# Mutating a minibinder against an iron-containing alcohol dehydrogenase

The target is an iron-containing alcohol dehydrogenase from Synergistota.

Target sequence: MWRVGKWLRVATLNGRNLEARSEMMLAALYGGVALANAGVTACHALAYPLGGMFGVPHGTANALLLPHVARWNALASPARFAQAASLLGYVQEEGVPDHVAAMFCSEALDDLVNDLGLPAMLQDLKVGIGEENLEEMATKAMGVSRPMENNPRVMTKNDCIKIYREAMM

Starting binder: MSEKTREFYAILYPIPEMSVEEALQRLRNLLEEVAAEAADDPDDREARNLLKNLRVLIDAYEEQNA

The two are predicted to dock like this:
Amino acid sequence: MWRVGKWLRVATLNGRNLEARSEMMLAALYGGVALANAGVTACHALAYPLGGMFGVPHGTANALLLPHVARWNALASPARFAQAASLLGYVQEEGVPDHVAAMFCSEALDDLVNDLGLPAMLQDLKVGIGEENLEEMATKAMGVSRPMENNPRVMTKNDCIKIYREAMM
Amino acid sequence: MSEKTREFYAILYPIPEMSVEEALQRLRNLLEEVAAEAADDPDDREARNLLKNLRVLIDAYEEQNA
Repeated sequence: MWRVGKWLRVATLNGRNLEARSEMMLAALYGGVALANAGVTACHALAYPLGGMFGVPHGTANALLLPHVARWNALASPARFAQAASLLGYVQEEGVPDHVAAMFCSEALDDLVNDLGLPAMLQDLKVGIGEENLEEMATKAMGVSRPMENNPRVMTKNDCIKIYREAMM
Repeated sequence: MSEKTREFYAILYPIPEMSVEEALQRLRNLLEEVAAEAADDPDDREARNLLKNLRVLIDAYEEQNA
């Protein structure tokens, strides 16, 4: 049951697999991504140094970072990320507490990034990002005030470094 | 779903009946096991995602209870 979202993603990657039922599943997928994205405003701040320092397109940077920031924020907004996980085809069972279901959202987003063939790790961008860059990246991200202030979890420079380091794994 | 992923959610699910210290000890034990599995198979995305979940959850609890 919890793998229905994976089936829909596989069908999408085959390029011509949309049926009427598949269209309803695609609408849920878009809704789940949009809902998760609204809960990760820090993602936009974290994406800024990838563009400014390495020339990475903003959309590519945001997509790469989305699963990681969603993981970091999950328990700060458990109802949001639980609903997003359900829309993404994960944890559709009744009676699952929000704090449990919310932890599946990042897995669902990571599976989506990989299933779509998008860059999943910072080194996949092939722009020379390494451990020595993370402190400067974190400093620049912390300077992007509005996205950081609006994030449901208080973010520190060390939190940014940990998120970037997670994205290198 | 792997056995270790099920164990992670089994620890998370009954939190009201388990002390925070007991839950953290179980999460730390699971982290050690999953870290070894992820190191042995870099292509095991489920293990890598579980490792990331364990690290973030443990870090959040330790930071809030420090």

All structures and outcomes here come from model predictions rather than experiments.

## N29S+L57Y

Problem: What happens when the starting binder takes N29S in helix 2 and L57Y in helix 3?

Solution: The mutant is predicted to bind far better and becomes the baseline. Binder Leu57 only grazes target Leu75, whereas the larger Tyr57 ring rests against both Leu75 and Met103. Binder Ala60 and Gln64 also gain contacts with target Leu75, and binder Leu51 meets target Met169. Position 29 has no lasting contact either way, so fuller hydrophobic packing by tyrosine is the likelier cause, though neither mutation is tested alone.

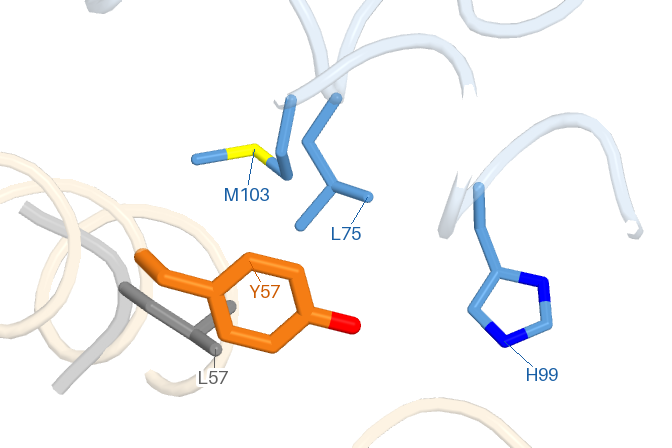
L57Y, with the old side chain gray, the new one orange, and target Leu75, His99 and Met103 blue. These views use one predicted model apiece and draw its polar contacts as dashes; the text goes by what most predictions agree on, which may be fewer bonds.

## F8L+L12F

Problem: How does exchanging phenylalanine and leucine in helix 1, F8L+L12F, fare?

Solution: Predicted binding is far worse, so the baseline stays. Binder Leu8 loses phenylalanine's contact with target Met103. Binder Phe12 merely brushes target His99 and Val100, where leucine makes a backbone hydrogen bond and a packing contact, respectively. The composition is unchanged, suggesting that shape matters beyond hydrophobicity.

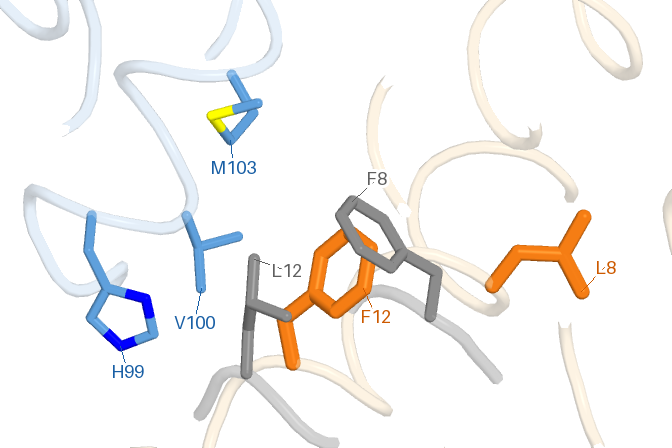
F8L+L12F with target His99, Val100 and Met103.

## A39E

Problem: What does a negative charge in helix 2, A39E, do?

Solution: It is predicted to be neutral and is not kept. Neither side chain steadily touches the target, which probably explains the tolerance, although binder Leu12 and Lys52 lose some contact.

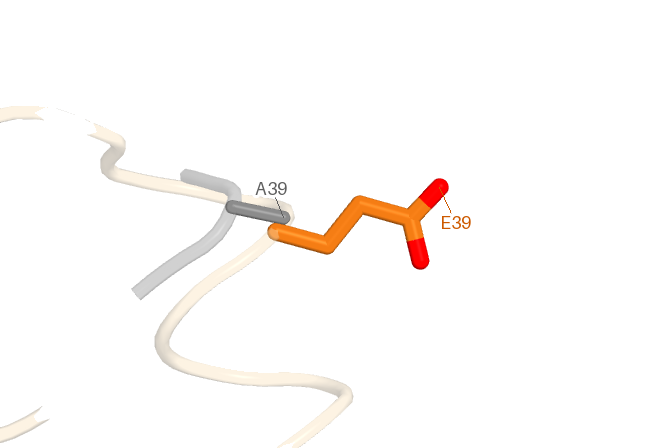
A39E, with no target residue close enough to draw.

## V56A

Problem: How does the binder respond to V56A in helix 3?

Solution: This mutation is predicted to be strongly deleterious and is dropped. Binder Val56 sits against target Arg71 and Trp72, but alanine reaches only Arg71. Valine's branched side chain seems to supply the nonpolar bulk needed to meet the tryptophan ring.

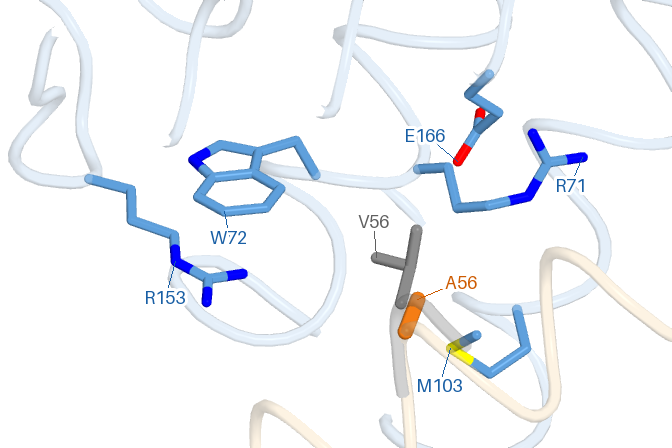
V56A among target Arg71, Trp72, Met103, Arg153 and Glu166.

## M1H+Y13F

Problem: What follows from M1H at the N-terminus plus Y13F in helix 1?

Solution: The pair is predicted to bind far worse and is discarded. In the baseline, binder Met1 touches target Phe104, and binder Tyr13 covers target Pro97 and Val100. The mutant cannot be placed reliably on the target, so its contacts offer no explanation, and neither mutation can be singled out.

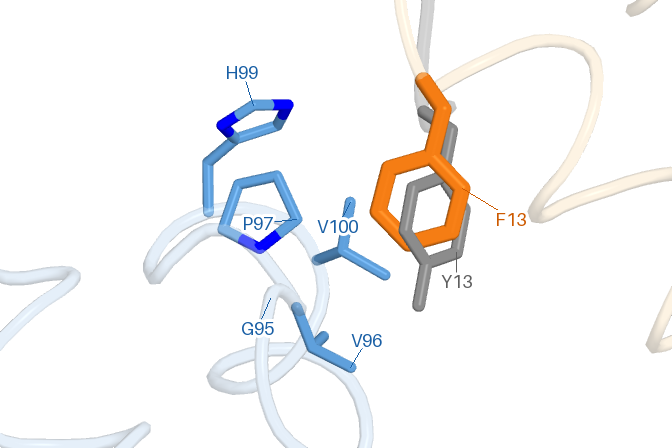
Y13F beside target Gly95, Val96, Pro97, His99 and Val100.

## L51A

Problem: What is the effect of shortening a helix 3 leucine with L51A?

Solution: The mutant is predicted to bind much worse, and leucine stays. Binder Leu51 leans on target Met169, while alanine has no steady partner. Binder Val56 also loses target Trp72. New hydrogen bonds elsewhere apparently fail to make up for the missing nonpolar contact.

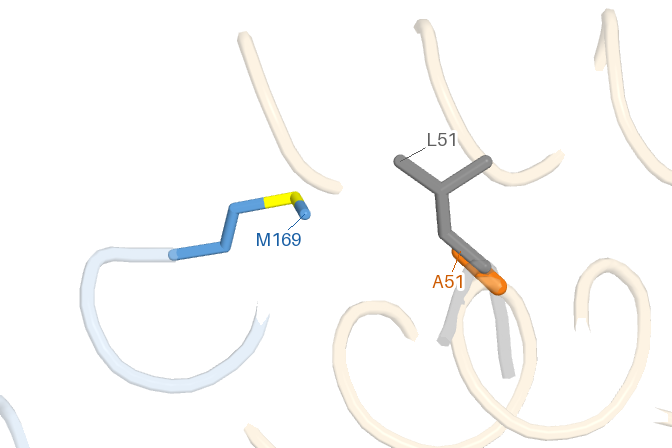
L51A next to target Met169.

## F8Y

Problem: Does adding a hydroxyl in helix 1 with F8Y change anything?

Solution: F8Y is predicted to be deleterious and is left behind. Binder Phe8 rests on target Met103, which tyrosine hardly reaches, and binder Leu12 and Pro16 lose contacts with target His99. The polar hydroxyl may shift how this helix sits.

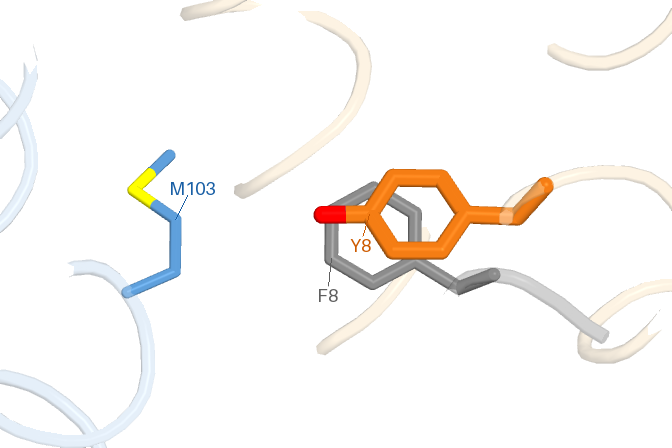
F8Y next to target Met103.

## K52L+N53Q

Problem: How do the neighbouring helix 3 mutations K52L+N53Q fare?

Solution: Together they are predicted to bind far worse, leaving the baseline in place. Binder Lys52 lies against target Arg71, Glu166 and Met169, and binder Asn53 hydrogen-bonds to target Arg71 and Ser106. Removing a charge and lengthening an amide could upset this polar patch, but the mutant's modelled position is too uncertain to tell.

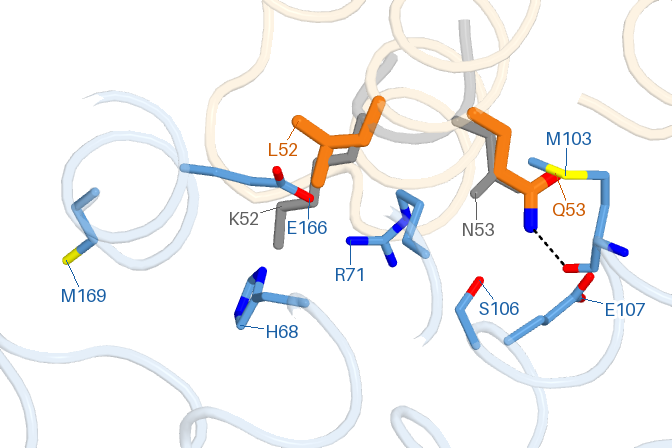
K52L+N53Q with target residues including Arg71, Met103, Ser106, Glu166 and Met169.

## P16E

Problem: What happens when P16E replaces a proline in helix 1?

Solution: The change is predicted to be beneficial and joins N29S+L57Y in the baseline. Both proline and glutamate contact target His99, and binder Ile15 now does too, although some packing elsewhere is lost. Removing proline's backbone constraint may let the helix settle around the histidine.

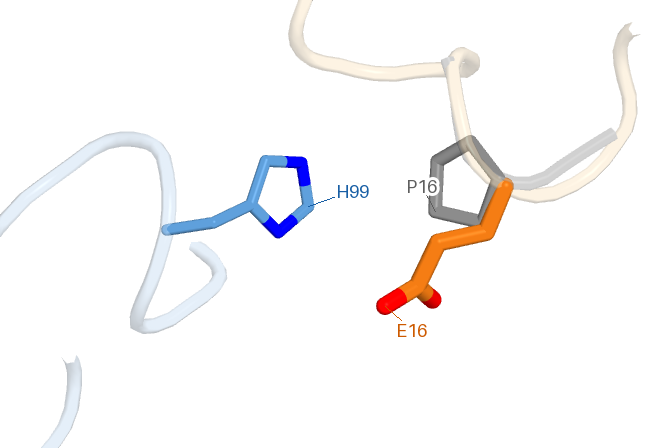
P16E beside target His99.

## L51A+V56A

Problem: How does the new baseline take two helix 3 alanines, L51A+V56A?

Solution: It is predicted to bind worse with them, so neither is kept. Binder position 51 again loses target Met169, and position 56 loses target Trp72. As in the single mutants, alanine appears too short for these nonpolar partners.

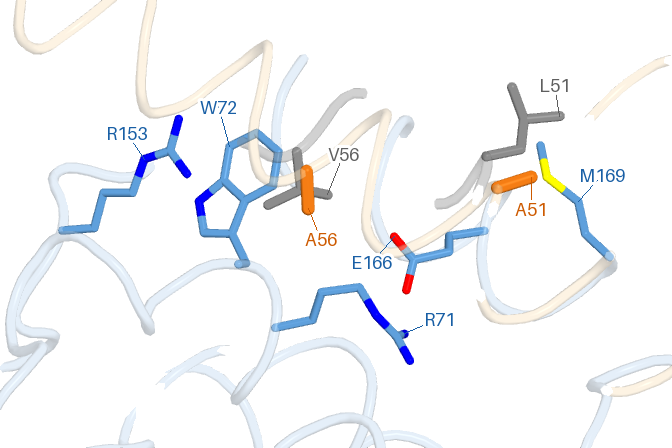
L51A+V56A with target Arg71, Trp72, Arg153, Glu166 and Met169.

## Y9L+D59E

Problem: What comes of pairing Y9L in helix 1 with D59E in helix 3?

Solution: The combination is predicted to be strongly deleterious and is rejected. Binder Tyr9 spans target Val100 and Phe104, but leucine retains only Phe104. Binder Asp59 forms salt bridges with target Arg153 and Lys162, while the longer glutamate bridges only to Lys162, despite having the same charge. Either loss could contribute.

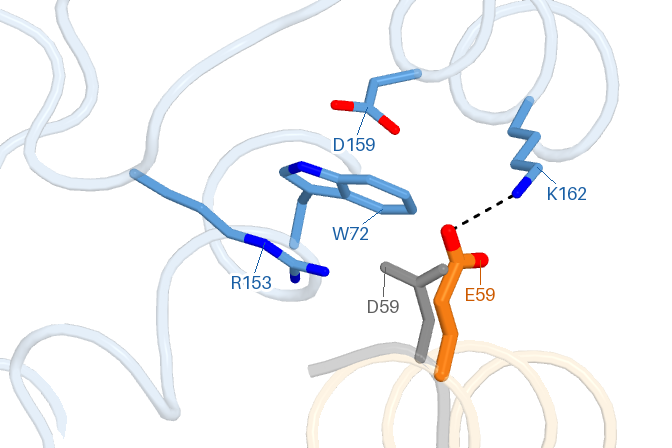
D59E among target Trp72, Arg153, Asp159 and Lys162.

## R45Y

Problem: What does trading a charge for a ring in helix 3, R45Y, do?

Solution: Binding is predicted to be far worse, so arginine remains. Binder Arg45 only skims target Asn114, whereas tyrosine packs against it and hydrogen-bonds to the backbone of target Asp110. Farther along, however, the helix loses packing with target Met169, Trp72 and Leu75. The local gain may come at the expense of the overall fit.

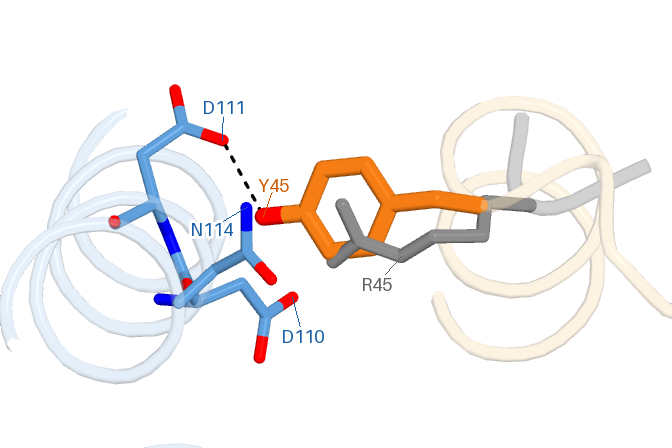
R45Y near target Asp110, Asp111 and Asn114.

## N53T

Problem: How does a different small polar residue in helix 3, N53T, compare?

Solution: It is predicted to bind about equally well, and the baseline keeps Asn53. Threonine gives up asparagine's packing with target Met103 but preserves the hydrogen bond to target Arg71. That bond, perhaps helped by new helix 1 contacts, seems sufficient.

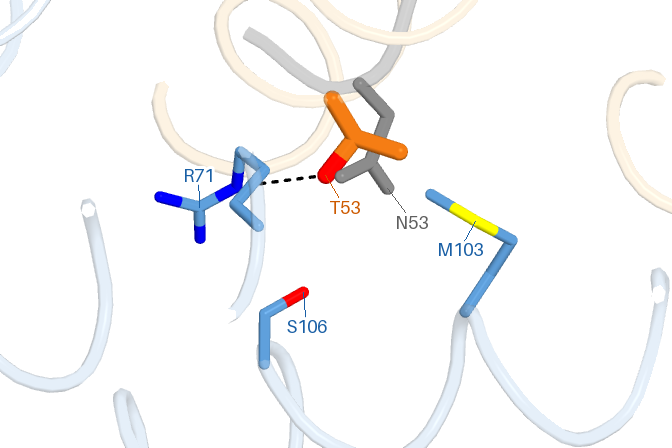
N53T with target Arg71, Met103 and Ser106.

## F8Y+L12R

Problem: What happens when F8Y+L12R makes helix 1 more polar?

Solution: This mutant is predicted to bind far worse and is set aside. Binder position 8 scarcely meets target Met103 with either ring. Binder Arg12 lies against target His99 and Val100 but lacks leucine's backbone hydrogen bond, and binder Ile15 and Glu16 lose the histidine. Disruption there is a plausible cause, though F8Y, already unfavourable on the earlier baseline, may share the blame.

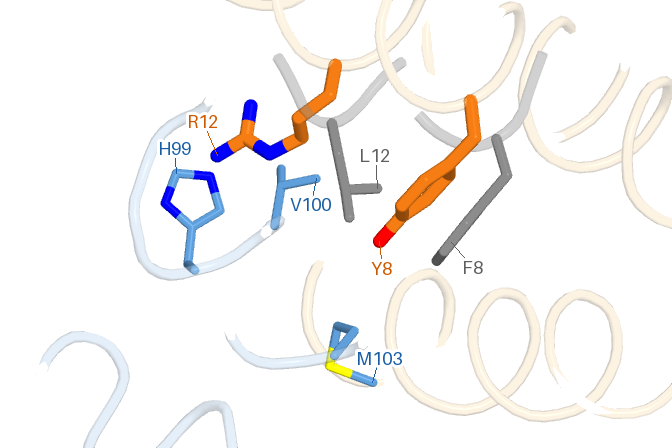
F8Y+L12R beside target His99, Val100 and Met103.

## Y57F+D59S

Problem: What if Y57F+D59S removes a ring hydroxyl and a charge from helix 3?

Solution: The pair is predicted to be deleterious and is not adopted. Binder Phe57 keeps tyrosine's contacts with target Leu75 and Met103. Binder Ser59 hydrogen-bonds to target Arg153 but loses aspartate's salt bridges and its contact with target Trp72. This points toward position 59 without isolating it.

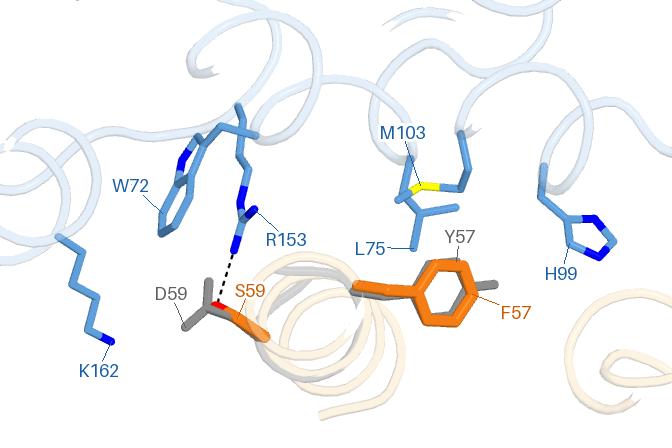
Y57F+D59S with target Trp72, Leu75, His99, Met103, Arg153 and Lys162.

## Y9R

Problem: How does a positive charge in helix 1, Y9R, fare?

Solution: Y9R is predicted to bind much worse, so tyrosine stays. Like leucine at this position, arginine keeps target Phe104 but loses Val100. Binder Ile15 and Glu16 also part from target His99. A broad aromatic ring seems better suited to spanning this hydrophobic patch.

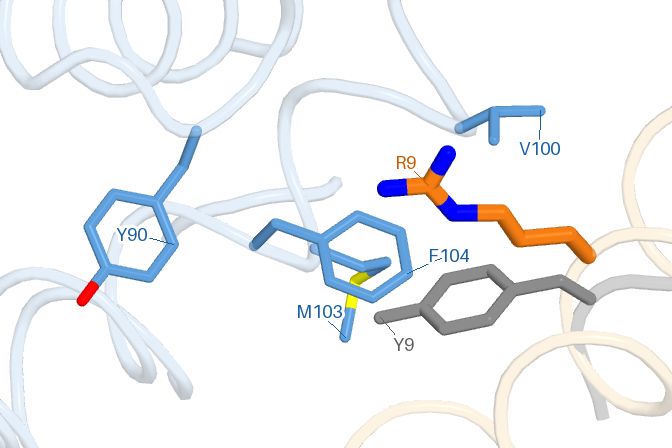
Y9R among target Tyr90, Val100, Met103 and Phe104.

## The final design: P16E+N29S+L57Y

The best design carries P16E+N29S+L57Y and is predicted to bind far better than the start, with a confidently modelled interface.

Final binder: MSEKTREFYAILYPIEEMSVEEALQRLRSLLEEVAAEAADDPDDREARNLLKNLRVYIDAYEEQNA

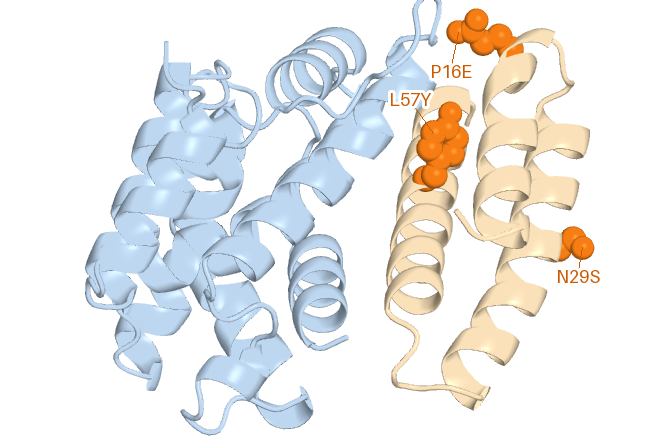
The whole final complex, with the target pale blue, the binder pale orange, and side chains that differ from the start as orange spheres.

## What this target wants from a binder

On binder helix 3, the predictions favour substantial packing side chains: Leu51 against target Met169, Val56 against target Arg71 and Trp72, and an aromatic Tyr57 across target Leu75 and Met103. They also favour keeping binder Lys52, a small hydrogen-bonding residue at 53 for target Arg71, and Asp59 for target Arg153 and Lys162. The evidence for positions 52, 57 and 59 comes only from paired mutations.

On binder helix 1, the favoured arrangement lays Tyr9 and Tyr13 over target Pro97, Val100 and Phe104, retains binder Phe8, and sets binder Leu12, Ile15 and Glu16 around target His99.

The predictions argue against alanine at binder positions 51 or 56, tyrosine at 8 or 45, and giving up the ring at 9. Above all, they favour preserving the fit along both helices over adding a local contact at its expense.